# Mutating a minibinder against a Saprospirales DUF2383 protein

The starting design is a helical minibinder of 72 residues with no reliably predicted placement on its target, a DUF2383 domain-containing protein from Saprospirales. All structures and binding changes here come from computation rather than measurement.

Target: MQNNEKLVQALNELVSINYDRVFGYEKAIEDVGSSDVDLRTLFNQYVSQSRKYVNELQQTIRGLGGEPVTDSTMRGKLFRVWMDFKATVMGKDRKSVLDSCAYGEEAALKAYDEALQTDAHLPDNIRVMIAEHKQTLKSAHHAIDAAARLQEVVDK

Starting binder: ESPAERFLRAFERADGSPESAKELVRRMDRLMRAVDDLEEQIALLRIAKGGPTPEAARRIRRAIERYRRENQ

The two are predicted to dock like this:
Amino acid sequence: MQNNEKLVQALNELVSINYDRVFGYEKAIEDVGSSDVDLRTLFNQYVSQSRKYVNELQQTIRGLGGEPVTDSTMRGKLFRVWMDFKATVMGKDRKSVLDSCAYGEEAALKAYDEALQTDAHLPDNIRVMIAEHKQTLKSAHHAIDAAARLQEVVDK
Amino acid sequence: ESPAERFLRAFERADGSPESAKELVRRMDRLMRAVDDLEEQIALLRIAKGGPTPEAARRIRRAIERYRRENQ
């Protein structure tokens, strides 16, 4: 049996990061107002996207003989506690929520970059999957950044 | 000026108004993102929940001084 321990570990970090995205965007939906239909629709799309990525990553891990994780990162859990606290002071502030989402996307992109730079041998099909996820996350980050910048202008 | 210095200034200027509380949270959020270290983020969260006190201000100043020494 080839030693897939490092590859499984790298993929499991991406599973945890996608759980962070799922829970982070679910929190963001709670933190925007009910009238923010366009943002809530966008955030729901990103929830669905990361749930799909969790499933793909977990299937890949199982195919390698590994055990997939089913939980988010400790750092992401802490960040969601911070999001809750901010909401108690800021209320339903669109800019605050968008800034939180932008930070979350930056962290997710960093994790994907680290996975592509892993010491483990990365089979071509797995490398392509990770790269495709990353490209989609880059698009999400760009959309969130643009919305945050627009909101900053509107608020002034 | 660094995110920590901006936060400390907002913390010292806090007067209990909703606007000063929001400004403090905005500066804390930027500082949380800049620190990117789990234990320091936990410490900042505890300070935020404890409110703007002279003791909290002293802890923030010590953290800023430590950060500057470690990053020179």

Each candidate is built from and compared with the working design, the best so far. Residues numbered up to 72 are the binder's, and higher numbers are the target's.

## L38E and Q41P

Are L38E and Q41P predicted to impair binding? Yes, and both are dropped. The placement stays uncertain, so contacts offer no explanation, though proline may disturb helix 3.

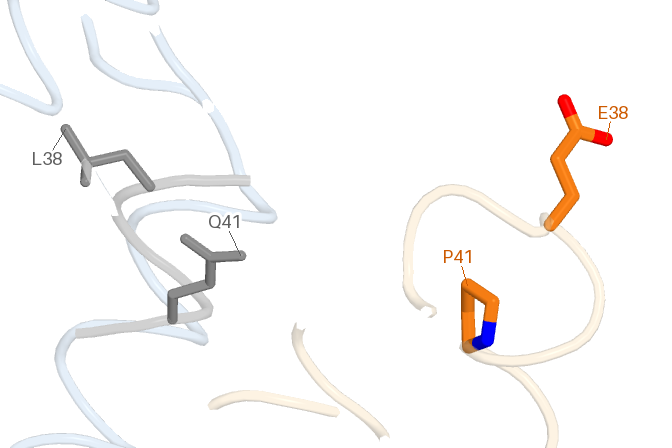
L38E and Q41P, with old side chains gray and new ones orange; target residues, blue in these close-ups, are too distant to appear. Each close-up shows one of several predicted models, with close polar atoms joined by dashes; some don't hold up in repeat predictions, and the text doesn't count them.

## M28Q and R33T

Is predicted binding gained or reduced with M28Q and R33T? Reduced, so the starting design stays. These helix 2 mutations leave the binder without a settled position, and the cause is unclear.

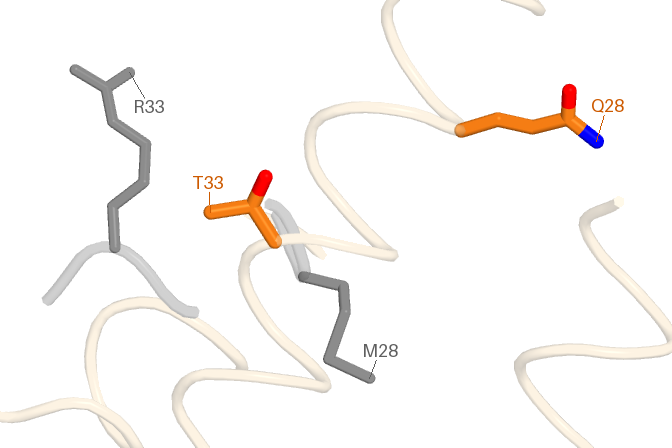
M28Q and R33T, with no target residue near enough to draw.

## M28P and K49E

Do M28P and K49E make a better predicted binder? No, a worse one, which is discarded. Again there are no dependable contacts to read, but proline could strain helix 2.

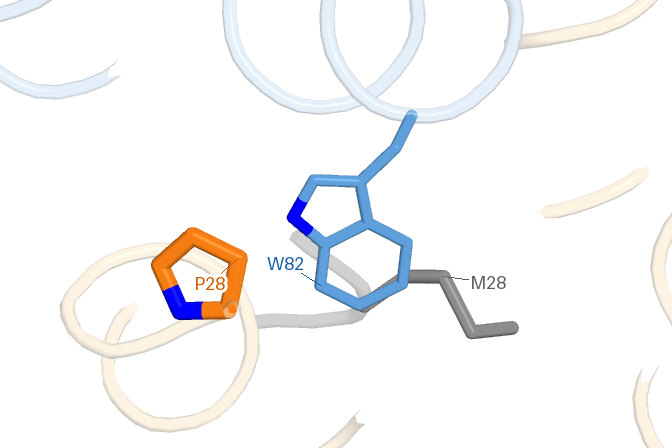
M28P with target W82.

## A43E and A48M

Does the candidate with A43E and A48M have improved predicted binding? Yes, and it becomes the working design. The binder now has a defined position, with M48 on helix 3 resting against target W82 and F85. E43 makes no lasting contact. Methionine's flexible, nonpolar reach plausibly suits these aromatic rings, though neither mutation is tested alone.

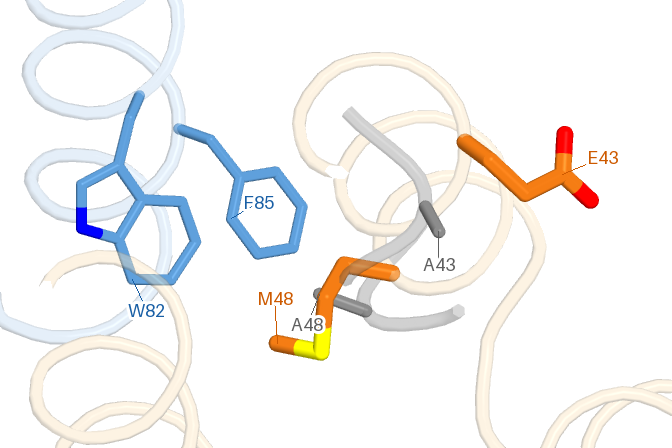
A48M and A43E with target W82 and F85.

## M48Q and K49R

Is the M48Q and K49R candidate worth making for tighter binding? No, it is predicted to bind worse and is set aside. M48 lay against W82 and F85, and K49 against F85; now the placement is uncertain. Polar glutamine may suit that aromatic patch poorly.

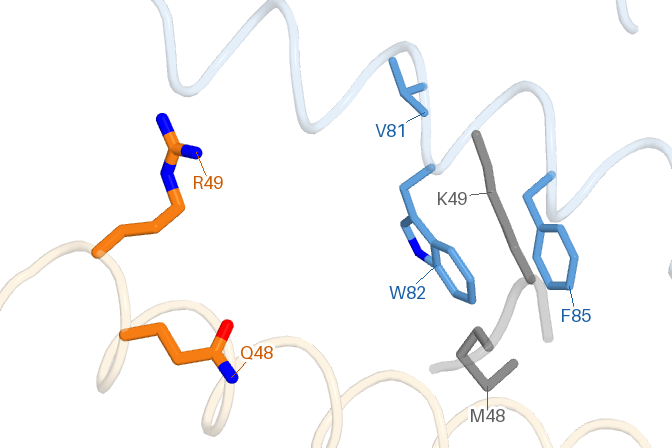
M48Q and K49R, overlaid on the earlier pose, with target V81, W82 and F85.

## L38D

How does L38D compare with the working design? It is predicted to outperform it by far, and replaces it. Leucine, early in helix 3, touched target M74 and L78. Aspartate forms salt bridges with R75 and K110, while binder D36 gains a backbone hydrogen bond to K110.

This single mutation suggests that an acid suits the target's basic patch. The earlier L38E also supplied one, but with a longer side chain, an accompanying proline and no M48.

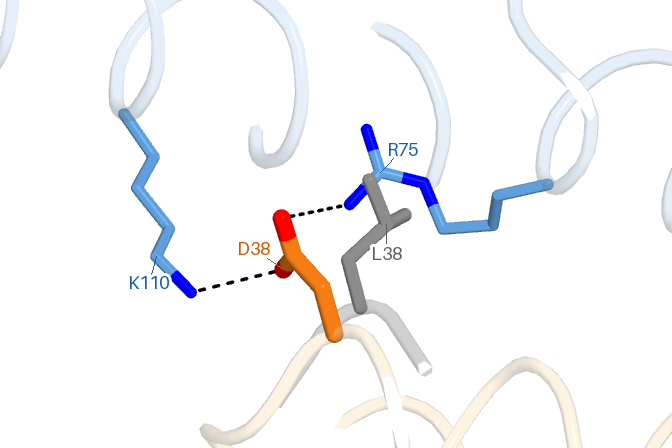
L38D with target R75 and K110.

## R33P and L45F

Are R33P and L45F expected to impair binding? Yes, severely, and neither is kept. R33 formed a salt bridge with target E106, and L45 nestled against L78, F79 and W82. The candidate has no reliable placement. Proline removes the charge and may bend helix 2, while phenylalanine may crowd the interface.

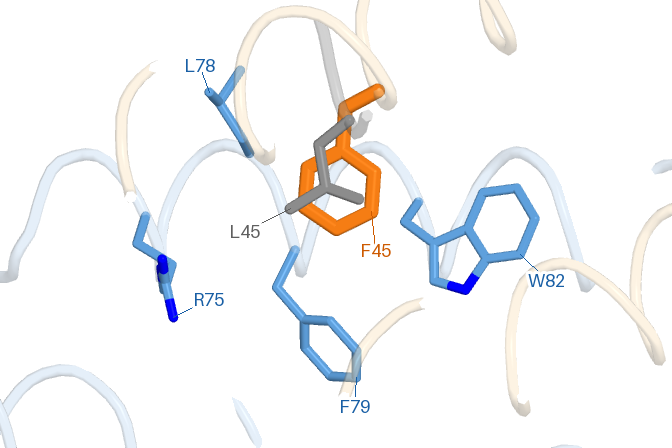
L45F with target R75, L78, F79 and W82.

## M32W and R46E

Is modelled binding gained or reduced with M32W and R46E? Greatly reduced, so the working design stands. On helix 2, M32 touched Y103; tryptophan hydrogen-bonds to it and also reaches L78, F79 and W82. However, position 46 loses its contact with L78, and binder D36 and D38 lose their links to K110. The bulky ring may gain its contacts at the expense of the overall fit.

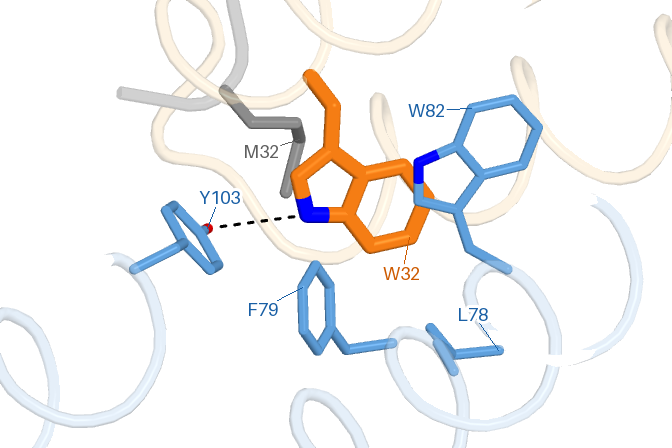
M32W with target L78, F79, W82 and Y103.

## K22R and E40F

Do K22R and E40F make a better predicted binder? Yes, and both carry forward. Position 22 on helix 2 touches target M90 either way, and neither residue at 40 holds a steady contact. Binder D36 trades its backbone hydrogen bond to K110 for a salt bridge, but the contacts do not clearly explain the gain.

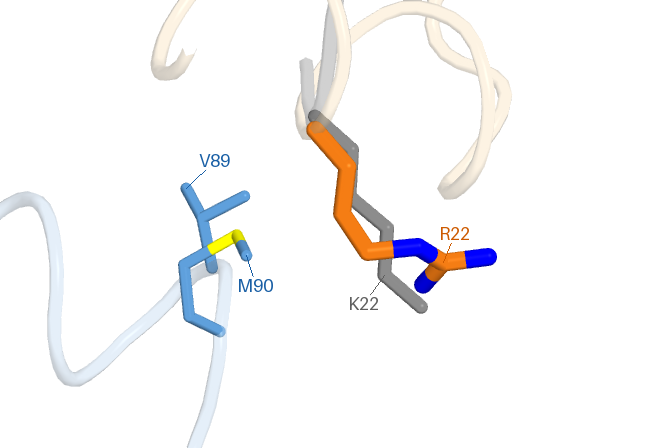
K22R with target V89 and M90.

## M28G and Q41L

Is binding predicted to improve with M28G and Q41L? Yes, and this is the new working design. M28 pressed against W82, which glycine only grazes. Q41 hydrogen-bonded to Y103, whereas leucine lies against R75.

The binder shifts, bringing its F7 onto W82, L24 onto F85 and M32 onto F79. Removing the side chain at 28 may make room for this arrangement, though the two mutations cannot be separated.

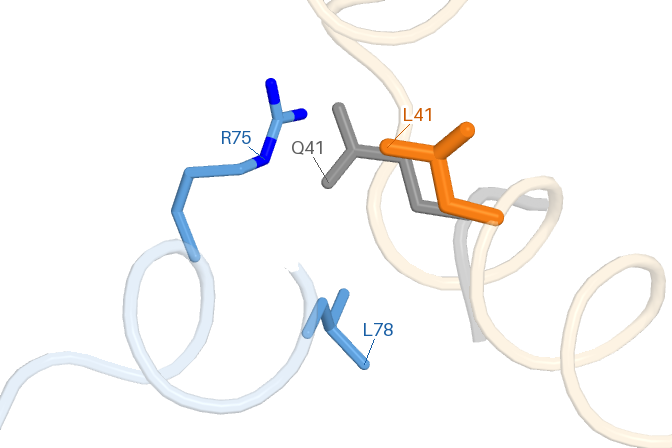
Q41L with target R75 and L78.

## R22K and G28F

Is the R22K and G28F candidate worth synthesizing for affinity? No, it is predicted to bind far worse and is dropped. Lysine keeps the M90 contact. Phenylalanine meets W82 more fully than glycine did, but binder F7 leaves W82 and L24 leaves F85. Bulk at 28 probably displaces these neighbors.

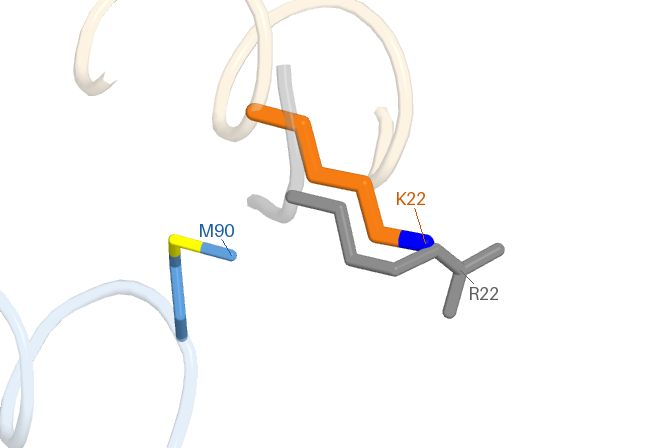
R22K with target M90.

## M32K and L41E

How do M32K and L41E fare against the working design? They are predicted to fall far below it and are not kept. M32 lay on F79 and W82; lysine keeps F79 and reaches Y103, but leaves W82 and approaches the similarly charged R75. E41 replaces leucine's packing on R75 with a salt bridge, which apparently cannot offset the repulsion and lost nonpolar contact.

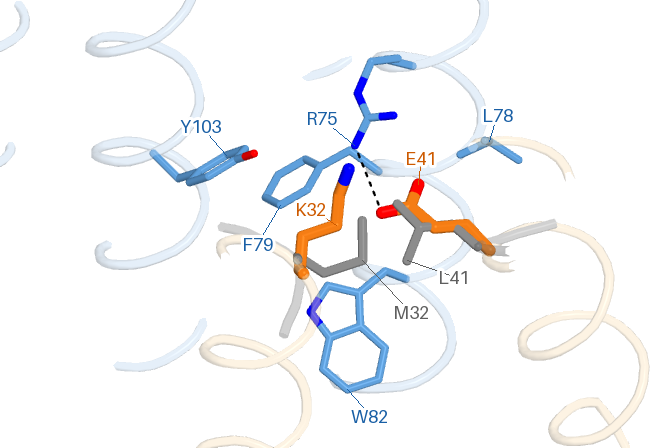
M32K and L41E with target R75, L78, F79, W82 and Y103.

## A21R and I42V

Are A21R and I42V predicted to impair binding? No, it is about the same, and the working design stays. Arginine on helix 2 keeps alanine's contact with V89 and adds a hydrogen bond to its backbone. Valine touches L78 as isoleucine did. Preserved packing may explain the tolerance.

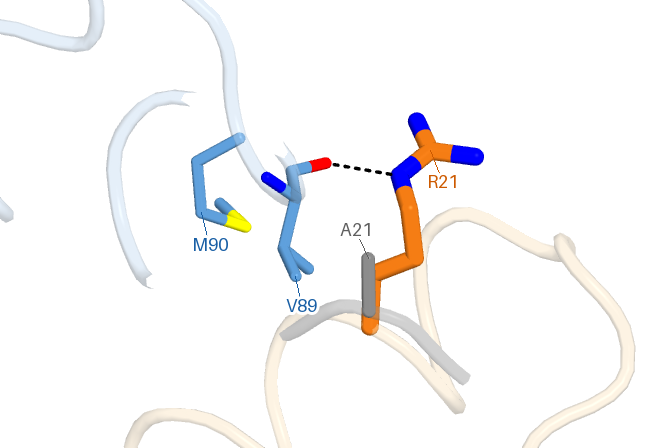
A21R with target V89 and M90.

## D29Q and M48D

Is predicted binding gained or reduced with D29Q and M48D? Sharply reduced, and both are discarded. D29 hydrogen-bonded to W82 and paired with K86, despite lying near the acidic D99. M48 covered W82 and F85. The placement becomes uncertain, plausibly because glutamine gives up the salt bridge and aspartate brings charge to an aromatic patch.

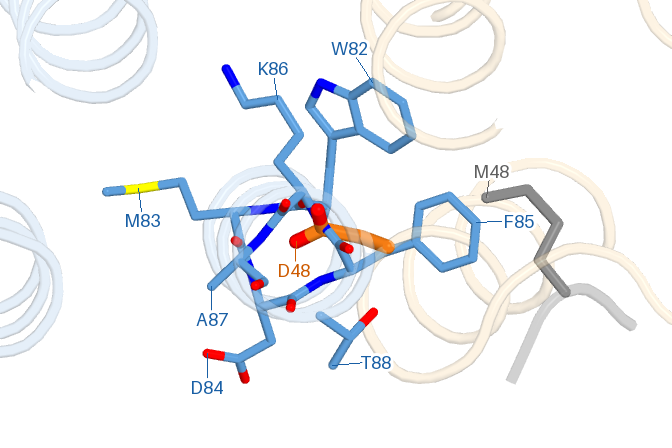
M48D, overlaid on the earlier pose, with target W82, M83, D84, F85, K86, A87 and T88.

## G28V and R33M

Do G28V and R33M make a better binder in the model? No, a much worse one, so neither carries forward. G28 only brushed W82, while R33 rested on Y103 and paired with E106. No dependable placement remains. Branched valine may crowd W82, and methionine cannot form the salt bridge.

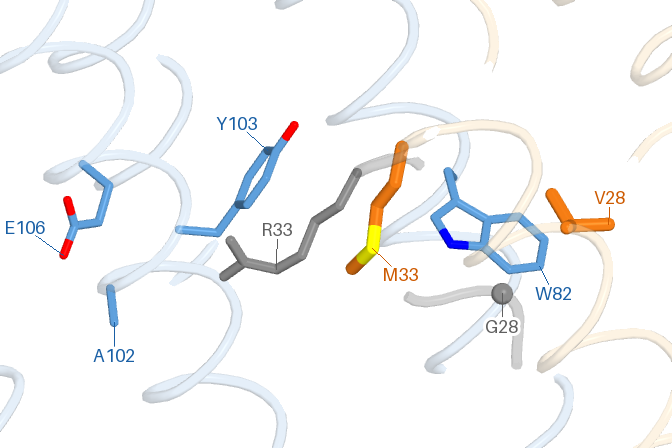
R33M and G28V with target W82, A102, Y103 and E106.

## L41I and L45S

Does predicted binding improve with L41I and L45S? No, it declines steeply, and the working design stays. Position 41 moves from R75 to L78. L45 fitted against L78, V81 and W82, whereas serine hardly reaches the first two. Binder D38 also loses contact with M74 and L78. Small, polar serine probably leaves this hydrophobic patch underfilled.

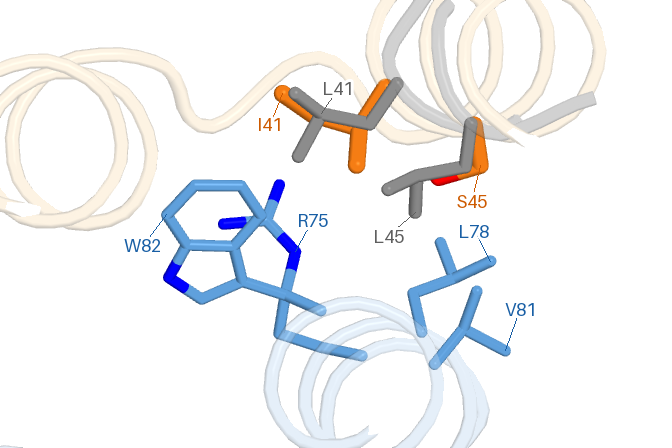
L45S and L41I with target R75, L78, V81 and W82.

## What the target wants

The best design overall carries K22R, M28G, L38D, E40F, Q41L, A43E and A48M. It has a confidently modelled interface and is predicted to bind far better than the start.

Final binder: ESPAERFLRAFERADGSPESARELVRRGDRLMRAVDDDEFLIELLRIMKGGPTPEAARRIRRAIERYRRENQ

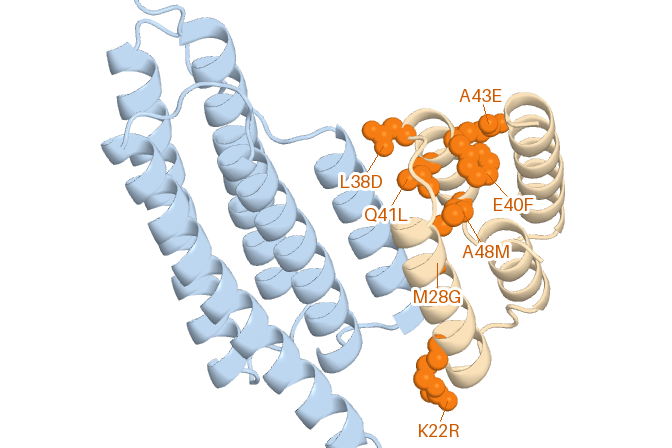
The final complex, with the target pale blue, the binder pale orange and side chains that differ from the start as orange spheres.

The predictions favor nonpolar coverage of the target's helical face around W82. Binder F7, M32, L45 and M48 surround that tryptophan, L24 and M48 cover F85, and I42 and L45 meet L78. At one end, A21, R22 and V25 contact V89 and M90. Methionine at 32 and 48, leucine at 41 and 45, and glycine at 28 make up the preferred combination.

Around this core, the predictions favor matched charges: binder D38 with target R75, D29 with K86, and R33 with E106. Binder V35 and D36 add backbone hydrogen bonds to R75.

They disfavor proline within the helices, large rings at 28, 32 or 45, a positive charge at 32, polar residues at 45 or 48, and loss of the charges at 29 or 33. These cautions come from paired mutations, so each individual effect remains an inference.